The surface that the binder covered was a patch of β-strands and neighboring loops on an HTH LytTR-type domain-containing protein from Paenibacillus alvei. It offered a mixture of aliphatic, aromatic and charged side chains to a helical minibinder of 72 residues.

Target sequence: MKITVSIDPSGEEGLIMISVKNVLYLEYEKSVNRVLVHTRYHHYFLPGPTKFWVTGLNNSGFFLRFVDRTNAVNLQNILRIDKTRKSITFKGSTKTCVISRRMLNQIVDEFMKIK

Starting binder sequence: NKEIEKLKRVLNMLKGIKKGMEEFLAKFEAKKSKGEKLSEDEEEFDEEFKQNLPVVKKGIERVKEKIKKLEQ

Predicted complex (target, then binder):
Amino acid sequence: MKITVSIDPSGEEGLIMISVKNVLYLEYEKSVNRVLVHTRYHHYFLPGPTKFWVTGLNNSGFFLRFVDRTNAVNLQNILRIDKTRKSITFKGSTKTCVISRRMLNQIVDEFMKIK
Amino acid sequence: NKEIEKLKRVLNMLKGIKKGMEEFLAKFEAKKSKGEKLSEDEEEFDEEFKQNLPVVKKGIERVKEKIKKLEQ
Repeated sequence: MKITVSIDPSGEEGLIMISVKNVLYLEYEKSVNRVLVHTRYHHYFLPGPTKFWVTGLNNSGFFLRFVDRTNAVNLQNILRIDKTRKSITFKGSTKTCVISRRMLNQIVDEFMKIK
Repeated sequence: NKEIEKLKRVLNMLKGIKKGMEEFLAKFEAKKSKGEKLSEDEEEFDEEFKQNLPVVKKGIERVKEKIKKLEQ
């Protein structure tokens, strides 16, 4: 499945298509009021709210989970979860995402189910 | 000027995207020229970057023109 994303926050500079399987995590960015779509090498933009995309993609066969108020992780791209640091590393990337204390056990359990 | 500074930040971001795509495409091409096979993931990114790089390049030119017009 592919999604259309903008290369800039306003969408004025163009839209591109990316594969959803290559999405590492979604991040709400308050300063531009946009959802950042993090891939292994770049990030792109979607209009909000983040929950719209998390719900829609999960109902389309993906496994996105909120790890705090602003970040939703694609469980299928997790390489490792560090329980002590409450951090996620991703396959093929140096990017990391922090998990809130509240969500840690749930994210670990769900990751182990799909691993 | 706030608008010019906003456009300059967008320009720098797009240049970073372009550079990253070009570096990976060059790496993939170097592998092919040595007779090495790209992995399945590398083939997908090669296709994706080739498809998307022209849009990024046009976006860079568009932002440059907007800045130029505002500086006149």

On the target, a strand carrying Ile16, Met17 and Ile18 was flanked by a loop bearing Ile7 and the acidic pair Glu12 and Glu13, and by a short helix bearing Lys21 and Asn22. Another loop presented Arg40, Tyr41 and His42. The binder met this surface with its first and second helices. All structures here were predicted, and every effect on binding was a computed judgment of the modelled interface, not a measurement. Each trial put a mutation into the best design so far, initially the starting binder, and was compared with that design.

The first trial, p.Val55Leu, was disfavored by the calculation. Val55, on the binder's second helix, had rested against the target's Gly14 and Ile16, whereas the leucine variant could not be placed reliably on the target. Glycine lets a neighbor come very close to the backbone, and the longer leucine may have been too much for so close an approach.

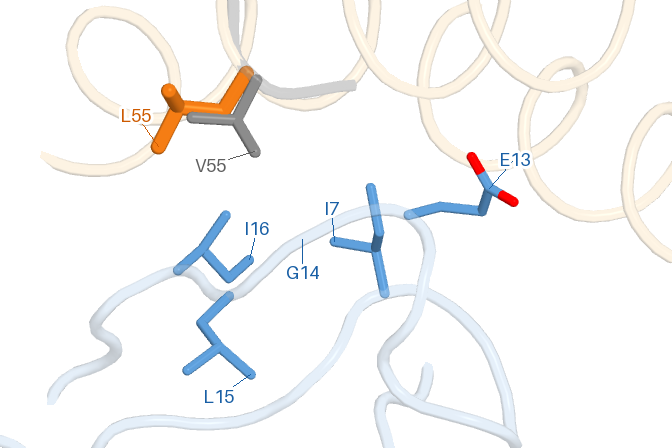
The p.Val55Leu site near the target's Glu13, Gly14 and Ile16, with the old side chain in gray, the new one in orange and target residues in blue. Each close-up shows one of several predicted models, with close polar atoms joined by dashes; the text follows the consensus of the predictions, so the two can differ.

With p.Lys66Tyr, predicted binding was reduced. Lys66, late in the second helix, had formed salt bridges with the target's Glu12 and Glu13. Tyrosine has no positive charge to offer these carboxylates, a likely reason why the position of the whole binder became uncertain.

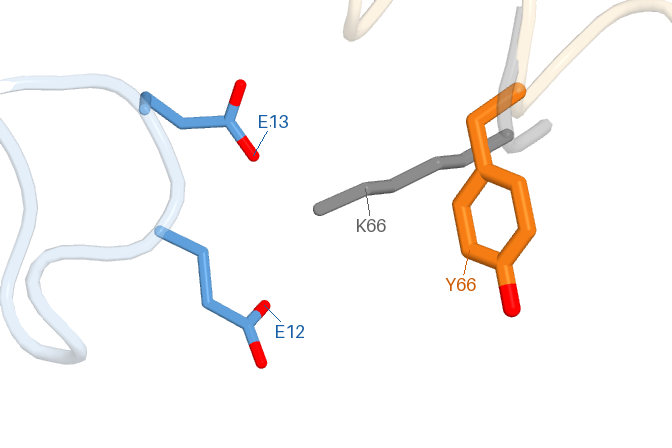
The p.Lys66Tyr site with the target's Glu12 and Glu13.

Next came p.Arg62Lys, which left predicted binding essentially unchanged. Arg62, on the same helix, had made a salt bridge with the target's Glu13 and a hydrogen bond to its backbone. Lysine preserves the charge, which may explain the tolerance, but the variant's placement was too doubtful to show whether those contacts survived. Arginine was kept.

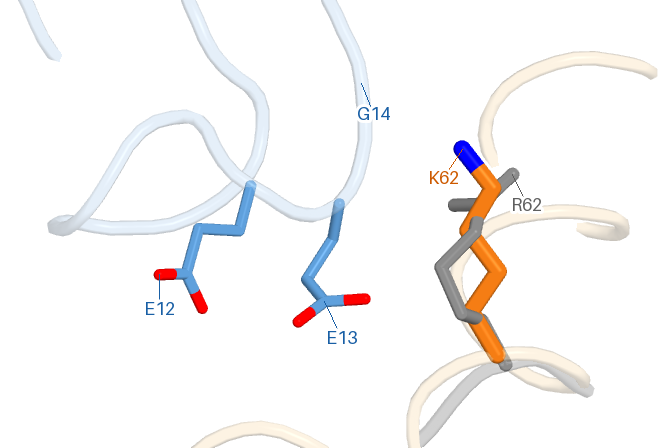
The p.Arg62Lys site with the target's Glu12, Glu13 and Gly14.

The mutation p.Asn52Met was predicted to be harmful. From the middle of the second helix, Asn52 had lain against the target's Ile16 and hydrogen-bonded to the backbone of Met17. Methionine is greasy enough to suit an isoleucine but cannot replace an amide as a backbone partner. That loss probably mattered, although no dependable model of the complex emerged to confirm it.

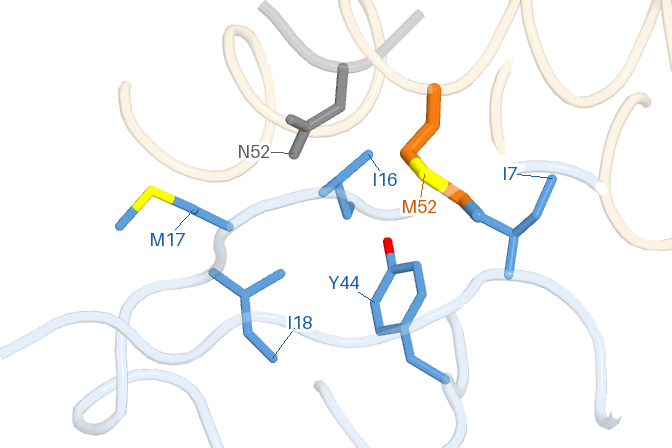
The p.Asn52Met site beside the target's Ile16, Met17 and Ile18.

Back at binder position 55, p.Val55Asp was expected to reduce affinity. The valine's contacts with the target's Gly14 and Ile16 gave way to an ill-defined binding mode. Aspartate is close to valine in size, but burying a carboxylate against a nonpolar surface is costly, and the target's nearby Glu13 may also have repelled it.

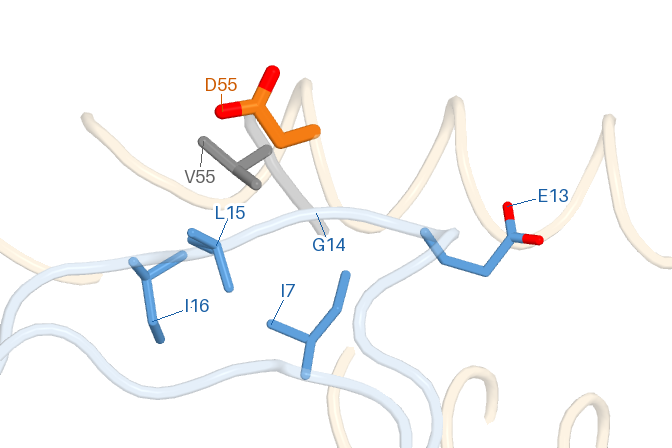
The p.Val55Asp site with the target's Ile7 and Glu13 through Ile16.

The trial of p.Phe45Val was predicted to be harmless, though it brought no clear gain and was not carried forward. The binder's Phe45, on the second helix, had touched the target's Asn22, Arg40 and Tyr41, while valine made no consistent contact with the target. The ring apparently contributed less than its contacts suggested, a reminder that touching the target need not make a residue essential.

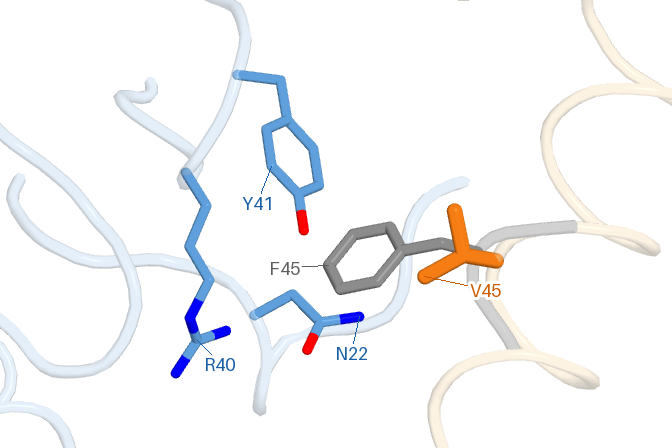
The p.Phe45Val site with the target's Asn22, Arg40 and Tyr41.

The calculation disfavored p.Val56Leu. Val56, on the second helix, had only grazed the target's Ile7, so a longer side chain might have closed the gap. Instead, the binder no longer had a well-defined place on the target. Leucine may have crowded its neighbors, but the contacts did not reveal the cause.

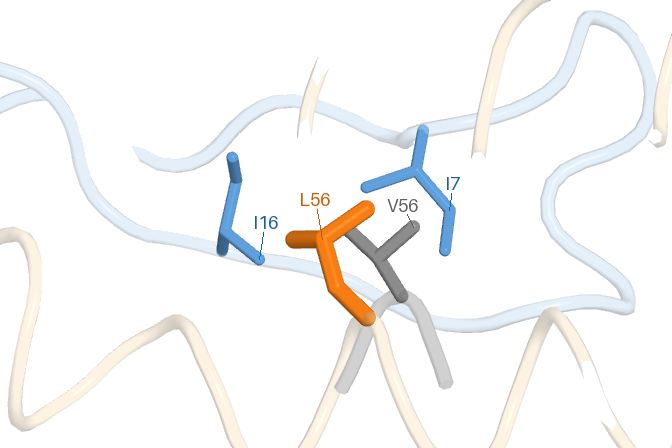
The p.Val56Leu site with the target's Ile7 and Ile16.

Predicted binding was reduced by p.Asn52Lys. As with methionine, the asparagine's contact with the target's Ile16 and its bond to the Met17 backbone were replaced by an uncertain arrangement. Lysine can donate hydrogen bonds, so polarity alone was evidently insufficient. Both replacements suggested that a short amide had the reach and geometry suited to this strand.

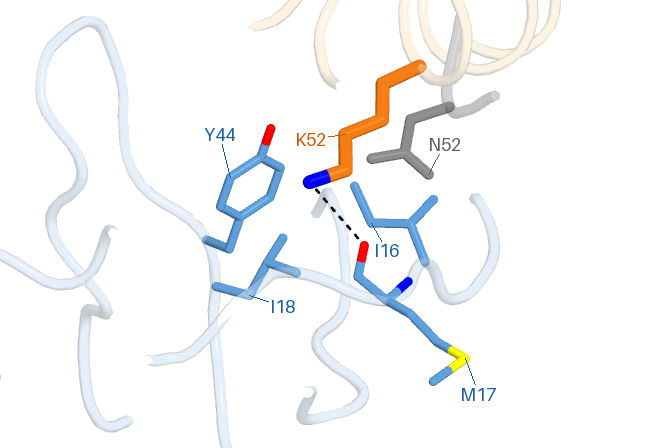
The p.Asn52Lys site with the target's Ile16, Met17, Ile18 and Tyr44.

For p.Lys66Ala, the expectation was lower affinity. Alanine could not form the lysine's salt bridges to the target's Glu12 and Glu13, and the complex was not modelled with any certainty. Since a small neutral residue and a large one had both been disfavored, the missing charge was a better explanation than bulk.

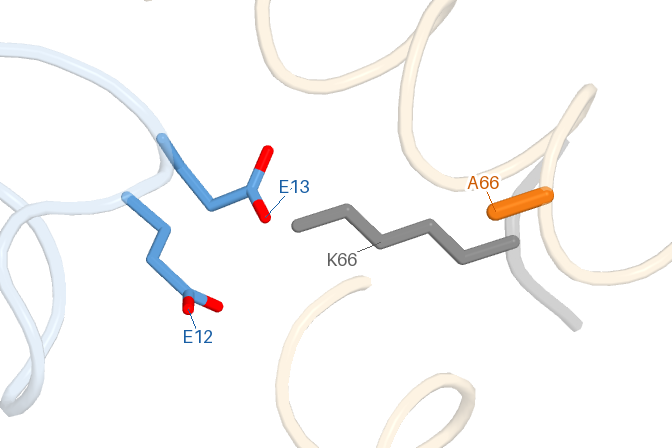
The p.Lys66Ala site opposite the target's Glu12 and Glu13.

The mutation p.Val55Ser was disfavored by the calculation. Serine is small and uncharged, but it offers little nonpolar surface to the target's Gly14 and Ile16, and the binder's placement was again unreliable. Taken together, leucine, aspartate and serine implied that this position needed both the compact shape and the hydrophobicity of valine.

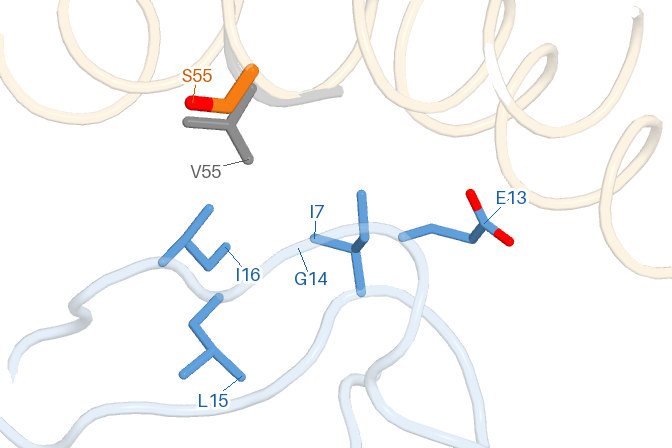
The p.Val55Ser variant laid onto the earlier design's pose, with the target's Ile7 and Glu13 through Ile16.

On the binder's first helix, p.Phe24Trp made no appreciable difference to predicted binding. Phenylalanine had leaned on the target's Tyr41, and tryptophan did the same. The larger ring system found no new partner, so the extra aromatic surface seemed to add nothing. The starting binder remained the best design so far.

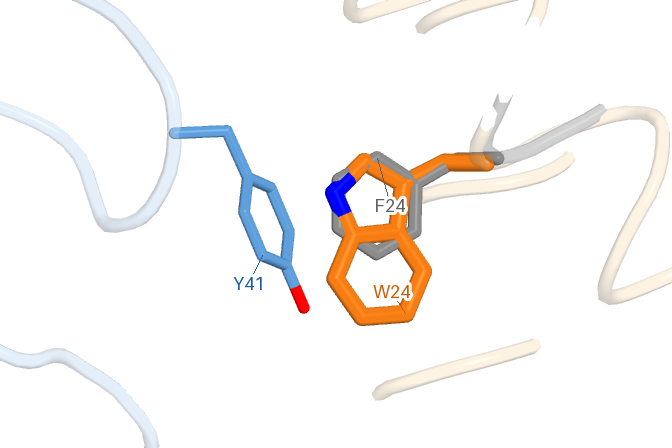
The p.Phe24Trp site with the target's Tyr41.

With p.Phe49Tyr, predicted binding was improved. Phe49, on the second helix, had contacted the target's Tyr41, whereas the new tyrosine lay against His42. Tyrosine keeps the aromatic ring and adds a hydroxyl, which plausibly suited the polar imidazole of histidine. This variant became the best design so far.

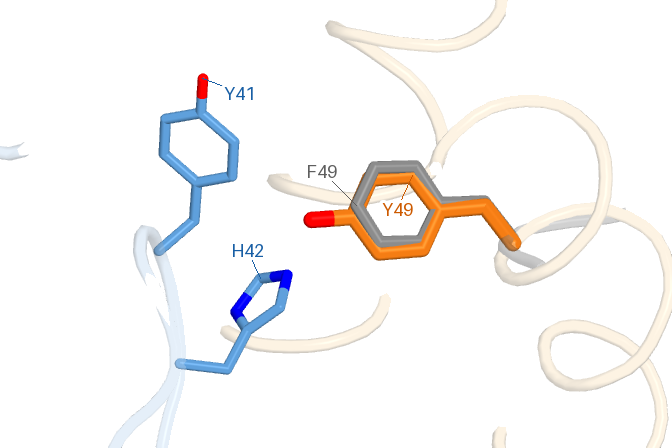
The p.Phe49Tyr site with the target's Tyr41 and His42.

Tried again, now in the design carrying Tyr49, p.Lys66Tyr was predicted to be harmful. The lysine had still bridged the target's Glu12 and Glu13, and without it the binder's position was once more in doubt. The gain elsewhere had apparently not made this charge pairing dispensable, and Lys66 stayed.

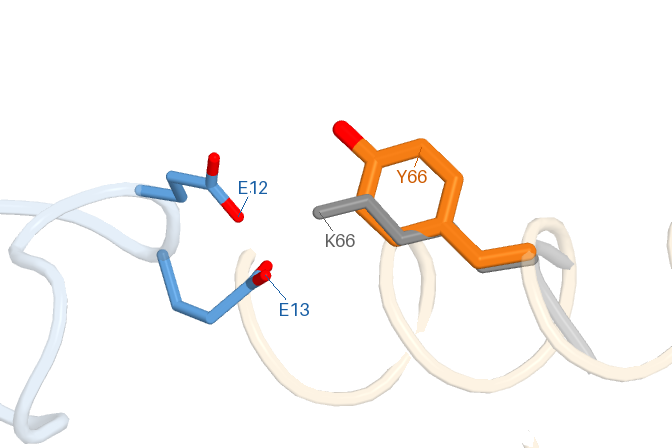
The p.Lys66Tyr site in the Tyr49 design, with the target's Glu12 and Glu13.

The mutation p.Ile17Leu was expected to enhance affinity. In the Tyr49 design, Ile17 on the first helix had merely brushed the target's Ile7, His42, His43 and Tyr44. Leucine sat firmly against Ile7, His42 and Tyr44. The binder's Val56 also gained contact with the target's Ile7, while Arg62 lost its close packing against Glu13. Leucine has the same volume as isoleucine but branches farther from the backbone, which probably let it fill this hydrophobic site more fully. Leu17 joined Tyr49 in the best design so far.

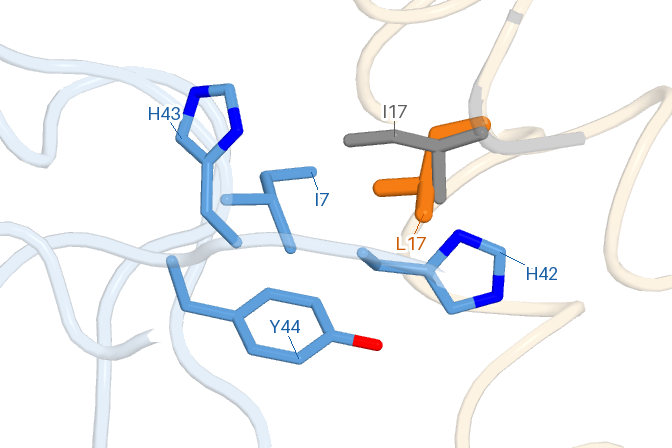
The p.Ile17Leu site with the target's Ile7, His42, His43 and Tyr44.

One turn earlier on that helix, p.Leu14Tyr sharply reduced predicted binding. Leu14 had nestled against the target's Ile7 and Glu13, and the tyrosine variant yielded no trustworthy arrangement of the two proteins. A long, rigid ring was probably more than this space could accommodate.

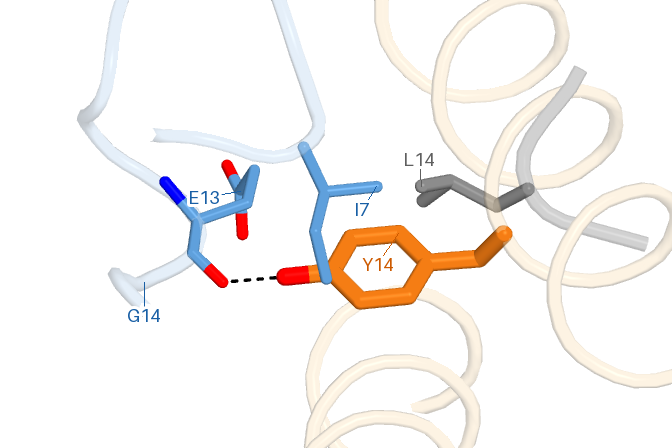
The p.Leu14Tyr site with the target's Ile7, Glu13 and Gly14.

The calculation was indifferent to p.Glu40Met. Glu40, on the second helix, had made only marginal contact with the target's Lys21, and methionine found no lasting partner. Nearby, the binder's Glu44 lost its packing against the target's Lys21 and its hydrogen bond to Asn22, and the binder's Phe45 lost contact with Tyr41. That these losses cost so little suggested a forgiving edge of the interface. The mutation was not retained.

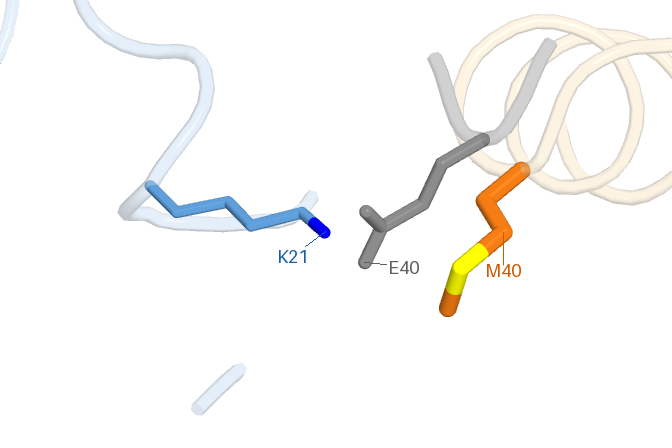
The p.Glu40Met site with the target's Lys21.

The trial of p.Phe24Val was strongly favored by the calculation. Valine kept the phenylalanine's contact with the target's Tyr41. The binder's Tyr49 now reached Tyr41 as well, and Arg62 regained its packing against the target's Glu13, although Glu44 lost its packing against Lys21 and its hydrogen bond to Asn22. The smaller side chain may have made room for Tyr49 and let the helices settle more closely. This reading fitted the lack of gain from tryptophan, though that had been tried before Tyr49 was present. Val24 was added to the best design so far.

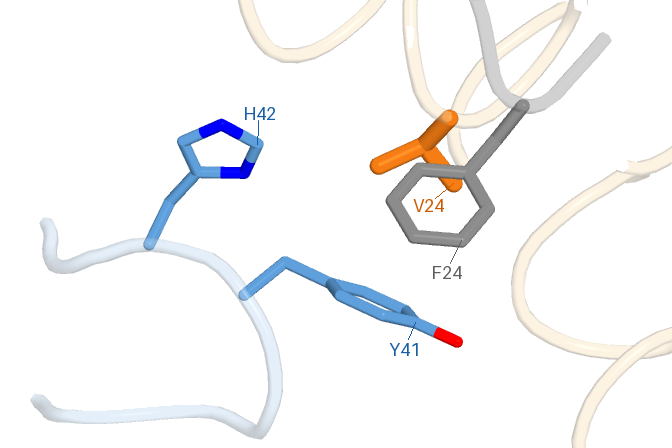
The p.Phe24Val site with the target's Tyr41 and His42.

The mutation p.Leu14Ser was expected to reduce affinity. Serine still touched the target's Glu13 and even hydrogen-bonded to it, but gave up the leucine's contact with Ile7. The binder's Leu7 gained contact with the target's Glu12, and its Val10 with Asp8 and Glu13. Meanwhile, Val55 left the target's Gly14, and Arg62 lost both its packing and its salt bridge with Glu13. The new contacts apparently did not repay these losses. With tyrosine also disfavored, a medium-sized aliphatic residue seemed the best fit, and Leu14 was kept.

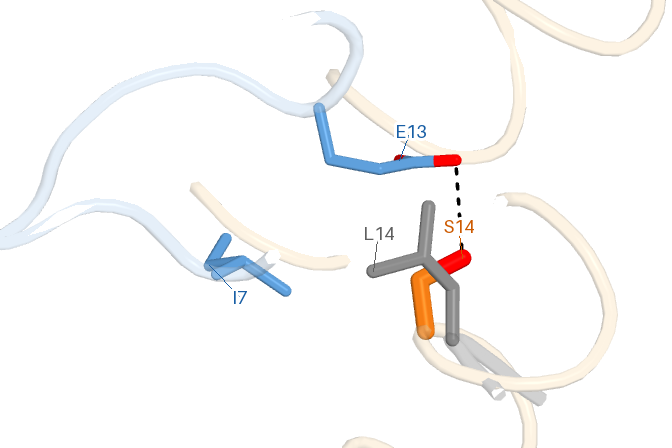
The p.Leu14Ser site with the target's Ile7 and Glu13.

The best design overall was therefore p.Ile17Leu/p.Phe24Val/p.Phe49Tyr. Its predicted binding was greatly improved over the start, and its interface was modelled with confidence. In that model, Tyr49 hydrogen-bonded to the target's His42, the binder's Phe28 also touched Tyr41, and its Asp41 and Glu44 formed salt bridges with the target's Arg40 and Lys21, respectively.

Final binder sequence: NKEIEKLKRVLNMLKGLKKGMEEVLAKFEAKKSKGEKLSEDEEEFDEEYKQNLPVVKKGIERVKEKIKKLEQ

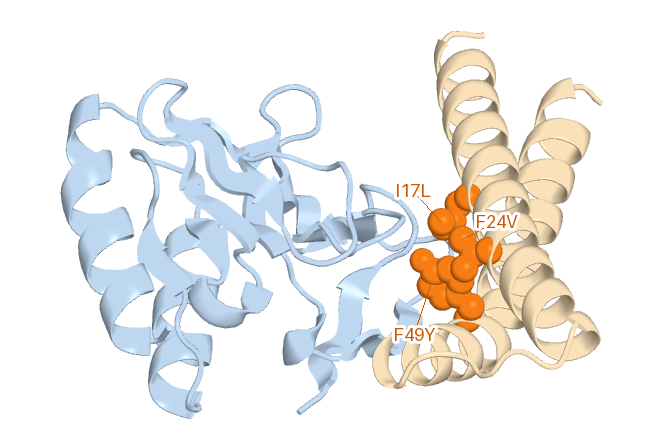
The whole final complex, with the target in pale blue, the binder in pale orange and side chains that differ from the start as orange spheres.

For this target, the predictions favored closely fitted aliphatic side chains around its Ile7, Gly14 and Ile16: leucine at binder positions 14 and 17, and valine at 55 and 56. Facing the target's Tyr41 and His42, they favored tyrosine at binder position 49 together with a small hydrophobic residue at 24. The polar anchors were the binder's Asn52, a short amide for the target's Met17 backbone, and Lys66, a positive charge for Glu12 and Glu13. At binder position 62, arginine and, less certainly, lysine both served, while positions 40 and 45 tolerated the changes tried. The calculations argued against extra bulk at binder positions 14, 55 and 56, polar residues at 14 and 55, long side chains at 52, and loss of the charge at 66.